# Designing a minibinder against SecB

Our target is the protein-export protein SecB from Pseudomonadota.

Target sequence: MSEQNNQPIFSLDKLYVKDVSLEVPNAPQIFLNREQPNIELNISFNTEKVEEGVYQTVLHAVVNAKIGEQQMFLIELDQAGIFQLKNIPADQMELIQNIECPNMIFPYLREAVTDLTTRAGFIPVILAPINFAYLYQQKQAQIQAQAQSTAPETIAIN

Starting minibinder: MKVVNVFDNDIEAQRRVLRRLMEEHITRIRQRAETDGDDEERARLRVEFIRETEELMVELEKSDDIEYMQRRNKALRHRTFRALQ

Computed backbone of the complex, before any changes:
């Protein structure tokens, strides 16, 4: 006989911006430059246990926009989500933390970047979708290859 | 062209991203010194910022607390931005 309190719980309880910085170091001259910028996005994320059954995933984003060698803007942004993860089998827990949690938070990171670039006076930047399941799969393949080799590779998305 | 790099729970990847940011910032400060025509005070501030950032980069290679290193780097950058406005 199963008990009702054994049901898996996966819920996003809180979304918030943990930290944010916006810099426009070459203002006002940068606004006179009509060239197309190159925009580099670096995203890292981690999940930590806050208390039993409660976890926080933070996406850390660095958005570095340059025209040639001149920096147009720099955004550093920590988008956080607090999740309840209860009664979840261990193999599903890893997938949820590495795929579902960052995937649920990413759209809010995207919105925050768009808002910040607009507030800085630039054409809005909209971050392209990220396939966290694919990235997780690539990381697992790299871990298996590292167990047989010593040459790890960094994953880059263009 | 957009470059996207995504790293989960990978301290070494986070360290590499922060190191690269620090290096780029030093490069920009040197370039602006050449183009801005600094007085003595601004020149001294740029030299000091570069030195402090290089010291922080040495610490970064020894630290696993990347969030703390990110905060320290941000503080140094904000000081530079304010002082050189």
């Amino acid at each position: 006989m199963s008990e009702q309190n054994n049901q898996p719980i996966f819920s996003l309880d809180k979304l918030y911006v943990k930290d944010v910085s916006l810099e426009v170091p070459n203002a006002p001259q940068i606004f006179l430059n009509r060239e197309q910028p190159n925009i580099e996005l670096n995203i890292s994320f981690n999940t930590e246990k806050v208390e039993e059954g409660v976890y926080q995933t933070v996406l850390h984003a660095v958005v570095n926009a340059k025209i040639g060698e001149q920096q147009m803007f720099l955004i550093e942004l920590d988008q956080a989500g607090i999740f309840q993860l209860k009664n979840i089998p261990a193999d599903q827990m890893e997938l949820i933390q590495n795929i579902e949690c960052p995937n649920m938070i990413f759209p809010y990171l995207r919105e925050a970047v768009t808002d910040l670039t607009t507030r800085a006076g630039f054409i809005p930047v909209i971050l392209a979708p990220i396939n966290f399941a694919y990235l997780y799969q690539q990381k697992q393949a790299q871990i298996q290859a590292q167990a047989q080799s010593t040459a790890p590779e960094t994953i880059a998305i263009n | 062209m957009k470059v996207v790099n995504v790293f989960d729970n990978d301290i070494e990847a986070q360290r590499r991203v922060l190191r690269r940011l620090m290096e780029e910032h030093i490069t920009r400060i040197r370039q602006r010194a050449e183009t801005d025509g600094d007085d003595e005070e601004r020149a001294r501030l740029r030299v000091e910022f570069i030195r402090e950032t290089e010291e922080l980069m040495v610490e970064l290679e020894k630290s696993d607390d990347i969030e703390y290193m990110q905060r320290r780097n941000k503080a140094l950058r904000h000081r530079t931005f304010r002082a050189l406005q």

Every structure and binding effect we discuss is computed, not measured.

## Valine 6 to serine and arginine 20 to glutamate

We begin by mutating the binder's Val6, in its strand, and Arg20, in its first helix. The starting design cannot be placed reliably on SecB, so their contacts are unknown.

Predicted binding is reduced. The variant's placement is also uncertain, leaving no structural explanation. We keep the starting design as the parent.

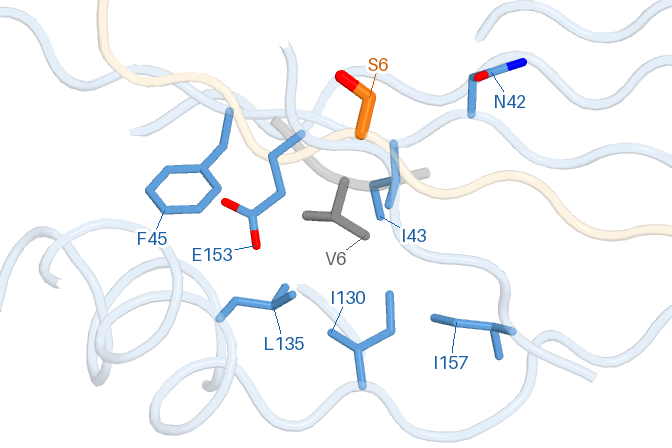
Valine 6 to serine (old side chain gray, new orange), with SecB residues in blue, including Ile43, Phe45 and Leu135. Dashes in these pictures mark polar contacts in a single prediction; the text goes by what most predictions agree on, which may be fewer bonds.

## Glutamate 24 to aspartate

Here we shorten the binder's Glu24, a first-helix residue whose contacts are likewise unknown.

This variant is a far better predicted binder and becomes the parent. Asp24 hydrogen-bonds to SecB's Asn64 and forms a salt bridge with its Lys66. Since the charge is the same, the shorter side chain probably positions the carboxylate better.

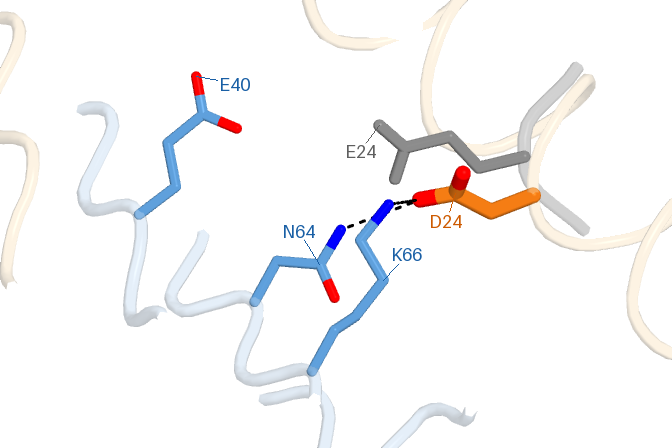
Glutamate 24 to aspartate, with SecB's Glu40, Asn64 and Lys66.

## Aspartate 24 to asparagine

What if Asp24, the partner of SecB's Asn64 and Lys66, keeps its shape but loses its charge?

The mutation is predicted to weaken binding. Asn24 hydrogen-bonds to SecB's Gln71 instead, and the binder's His78 loses its bond to SecB's Glu23. An amide cannot form a salt bridge, which likely explains the cost. Aspartate stays.

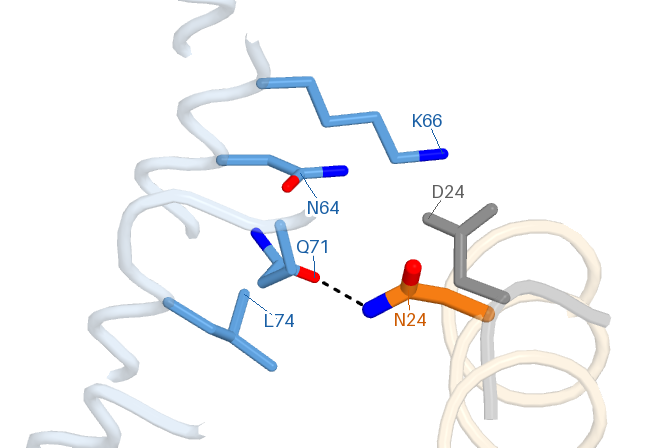
Aspartate 24 to asparagine, with SecB's Asn64, Lys66 and Gln71.

## Valine 17 to glutamate

On the same binder helix, Val17 rests against SecB's Asn42 and Val62.

With glutamate here, predicted binding is sharply reduced, and the binder no longer docks convincingly. A longer, charged group is presumably hard to bury against a nonpolar valine. We keep Val17.

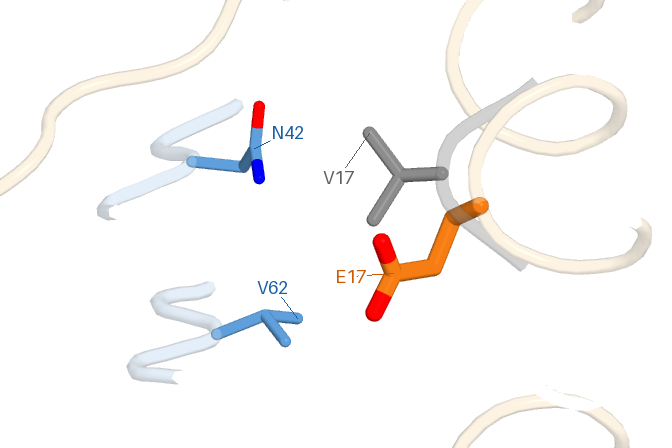
Valine 17 to glutamate, overlaid on the parent's pose, with SecB's Asn42 and Val62.

## Valine 3 to histidine and glutamine 70 to serine

The binder's Val3 pairs through its backbone with SecB's Ile39 and Leu41, and touches Glu40 between them. Gln70, in the binder's third helix, hydrogen-bonds to SecB's His60.

Together these mutations are predicted to be roughly neutral, so the parent stands. His3 preserves valine's contacts, plausibly because strand pairing uses the main chain. Ser70 gives up His60 and only grazes SecB's Glu76.

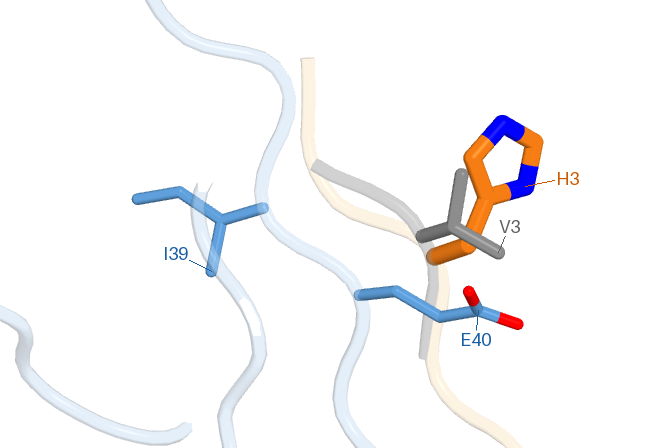
Valine 3 to histidine, with SecB's Ile39 and Glu40.

## Methionine 1 to isoleucine and glutamine 14 to asparagine

Met1, at the tip of the binder's strand, makes a backbone hydrogen bond with SecB's Ile39. Gln14, in the first helix, lies against SecB's Ser44.

Predicted binding is essentially unchanged, and neither mutation is kept. Ile1 only brushes Ile39, while Asn14 hydrogen-bonds to Ser44. A small loss and gain may cancel.

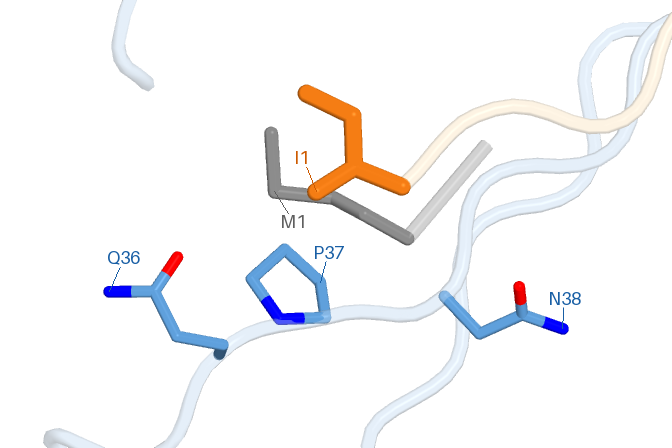
Methionine 1 to isoleucine, with SecB's Gln36, Pro37 and Asn38.

## Aspartate 8 to asparagine and aspartate 24 to histidine

Asp8, ending the binder's strand, contacts SecB's Phe45 and forms a salt bridge with its Lys139. Asp24 holds SecB's Asn64 and Lys66.

We get a much poorer predicted binder and set it aside. The binder shifts: Asn8 skims SecB's Asn42 and Ile43, while His24 meets SecB's Glu23 and Leu74. Losing the lysine pairings is a likely cause, though we cannot divide the blame.

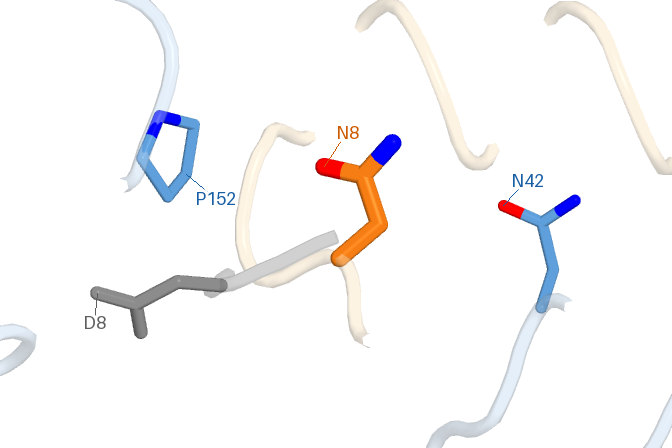
Aspartate 8 to asparagine, with the parent overlaid on the new pose, beside SecB's Asn42 and Pro152.

## Arginine 77 to glutamate

In the binder's third helix, Arg77 forms salt bridges with SecB's Glu23 and Glu76 and leans on its Leu74.

Reversing the charge is predicted to be strongly deleterious. No dependable complex emerges, probably because the new glutamate repels that acidic patch. Arginine stays.

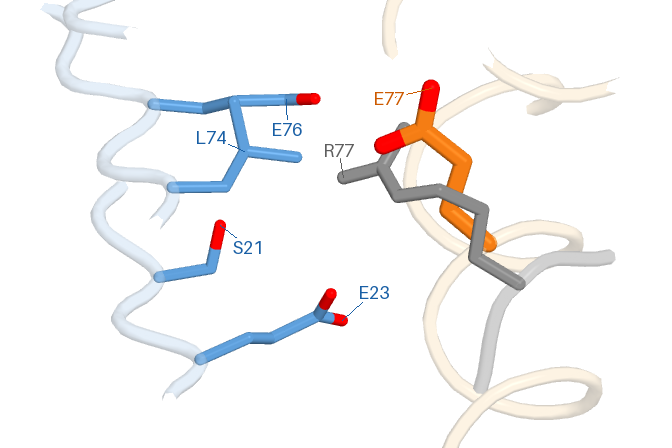
Arginine 77 to glutamate, with SecB's Glu23, Leu74 and Glu76.

## Methionine 1 to serine and lysine 2 to phenylalanine

Back on the binder's strand, Met1 bonds to the backbone of SecB's Ile39, while Lys2 hardly reaches that residue or SecB's Ile126.

Predicted binding is improved, and both mutations enter the parent. Ser1 extends the backbone pairing to SecB's Pro37 and hydrogen-bonds to its Asn38. Phe2 settles against SecB's Ile39 and Val125, and the binder's Asn5 gains a hydrogen bond to SecB's Glu40. Longer pairing and nonpolar burial could each help, but neither mutation is tested alone.

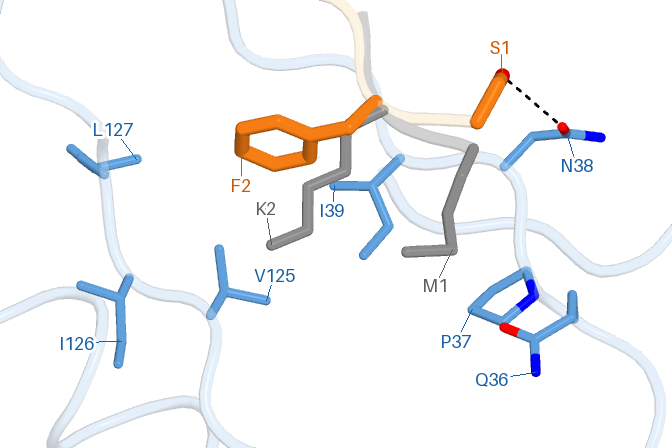
Methionine 1 to serine and lysine 2 to phenylalanine, with SecB's Pro37, Asn38, Ile39 and Val125.

## Aspartate 24 to methionine and lysine 74 to isoleucine

The binder's Asp24 engages SecB's Asn64 and Lys66. Lys74, on the third helix, pairs with SecB's Asp19 and touches its Ser21.

The combination is predicted to diminish binding greatly, so we drop it. Met24 makes only glancing contact with SecB's Asn64 and Gln71, and Ile74 sits against its Ser21 and Glu76. Nonpolar contact apparently cannot replace the lost salt bridges, though each mutation's share is unknown.

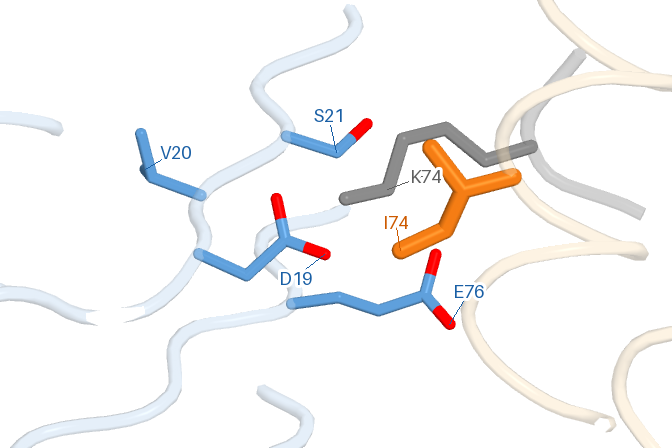
Lysine 74 to isoleucine, with SecB's Asp19, Ser21 and Glu76.

## Arginine 20 to leucine

Arg20, in the binder's first helix, forms a salt bridge with SecB's Glu40.

Leucine makes this a far poorer predicted binder. It scarcely reaches SecB's Asn42, and the binder's Phe7 and Asn9 lose their backbone bonds to SecB's Phe45. The arginine, which we retain, may help seat helix and strand together.

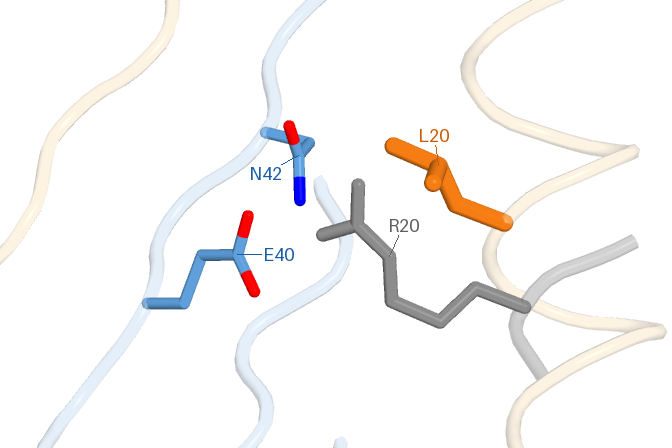
Arginine 20 to leucine, with SecB's Glu40 and Asn42.

## Arginine 28 to tryptophan

Further along that helix, Arg28 lies against Pro25 in a SecB loop and hydrogen-bonds to its backbone.

Tryptophan is predicted to boost binding substantially, giving us a new parent. It preserves those contacts and adds a hydrogen bond to SecB's Asn26. The binder's Arg32 and Gln85 also gain bonds to this loop. The indole likely suits the site by offering proline a flat face while still donating a hydrogen bond.

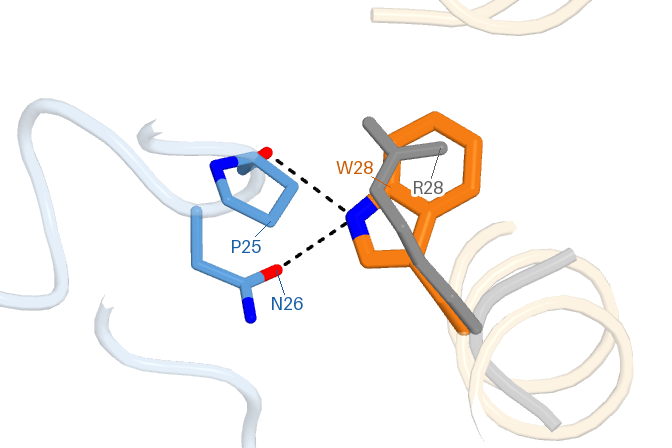
Arginine 28 to tryptophan, with SecB's Pro25 and Asn26.

## Leucine 21 to arginine

Leu21, also in the binder's first helix, nestles against SecB's Val62 and Leu74.

Arginine is predicted to weaken binding markedly. It still touches Val62 and forms a salt bridge with SecB's Glu76, but the binder's Arg77 loses that partner, and its Val17 loses Val62. The new charge seems to compete with Arg77 while disturbing a nonpolar patch. We keep leucine.

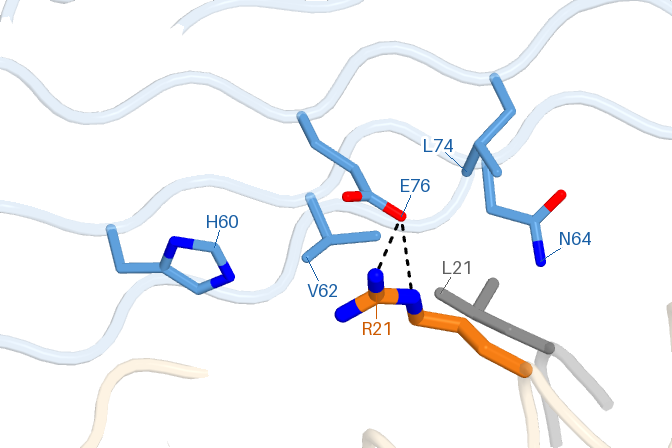
Leucine 21 to arginine, with SecB's Val62, Leu74 and Glu76.

## Glutamine 31 to tyrosine

Late in the binder's first helix, Gln31 hydrogen-bonds to the backbone of SecB's Glu69.

Predicted binding is about the same, and the parent stays. Tyr31 finds no lasting contact, suggesting that the original bond contributes little.

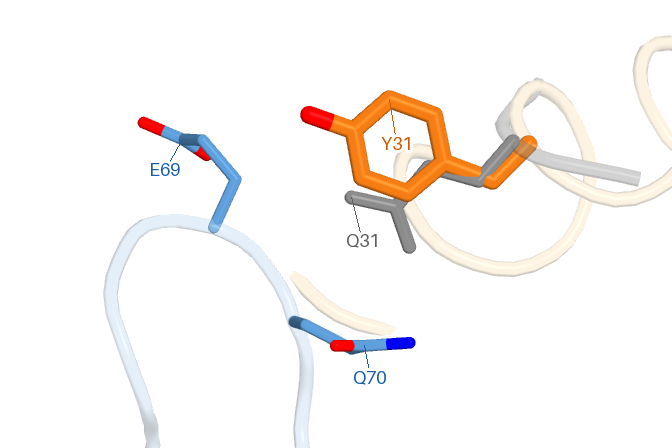
Glutamine 31 to tyrosine, with SecB's Glu69 and Gln70.

## Glutamate 67 to glutamine

Glu67, in the binder's third helix, forms a salt bridge with SecB's Lys18.

Removing its charge is predicted to be about neutral, and we leave the parent alone. Gln67 merely brushes SecB's Asn46. Perhaps water competes well for these charges, making their pairing dispensable.

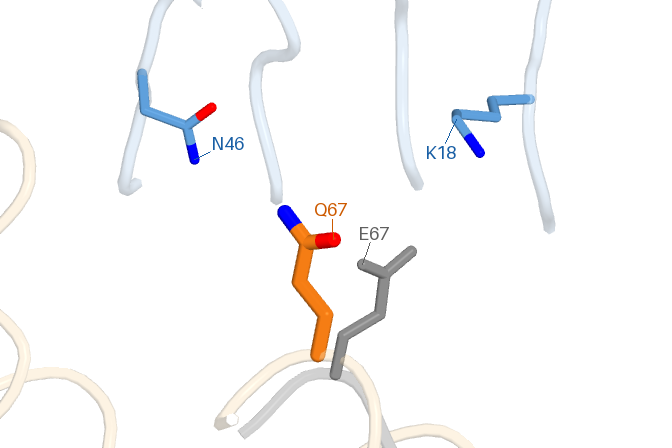
Glutamate 67 to glutamine, with SecB's Lys18 and Asn46.

## What SecB wants from a binder

Our best design carries methionine 1 to serine, lysine 2 to phenylalanine, glutamate 24 to aspartate and arginine 28 to tryptophan. It is a far better predicted binder than the start, with a confidently modelled interface.

Final sequence: SFVVNVFDNDIEAQRRVLRRLMEDHITWIRQRAETDGDDEERARLRVEFIRETEELMVELEKSDDIEYMQRRNKALRHRTFRALQ

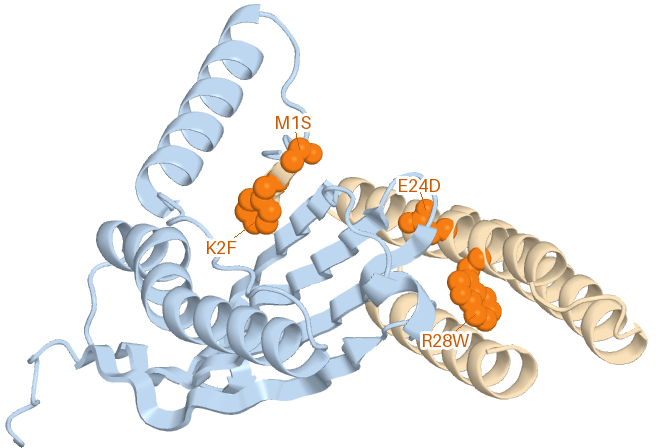
The final complex, with SecB pale blue, the binder pale orange and side chains that differ from the start as orange spheres.

The predictions favor a binder strand paired along SecB from Pro37 to Phe45, beginning with serine and phenylalanine together. On the binder's first helix, they favor nonpolar residues at 17 and 21 against SecB's Val62, a short acid at 24 beside its Lys66, and tryptophan at 28 against its Pro25. Arginine is preferred over leucine at 20, although the final model puts it near SecB's like-charged Lys66, leaving its role uncertain. On the third helix, they favor a positive residue at 77 facing SecB's Glu23 and Glu76.

Binder positions 3, 14, 31, 67 and 70 appear to tolerate the substitutions tried. What the predictions tell us to avoid is placing charge at 17 or 21, lengthening or neutralizing Asp24, and turning position 77 acidic.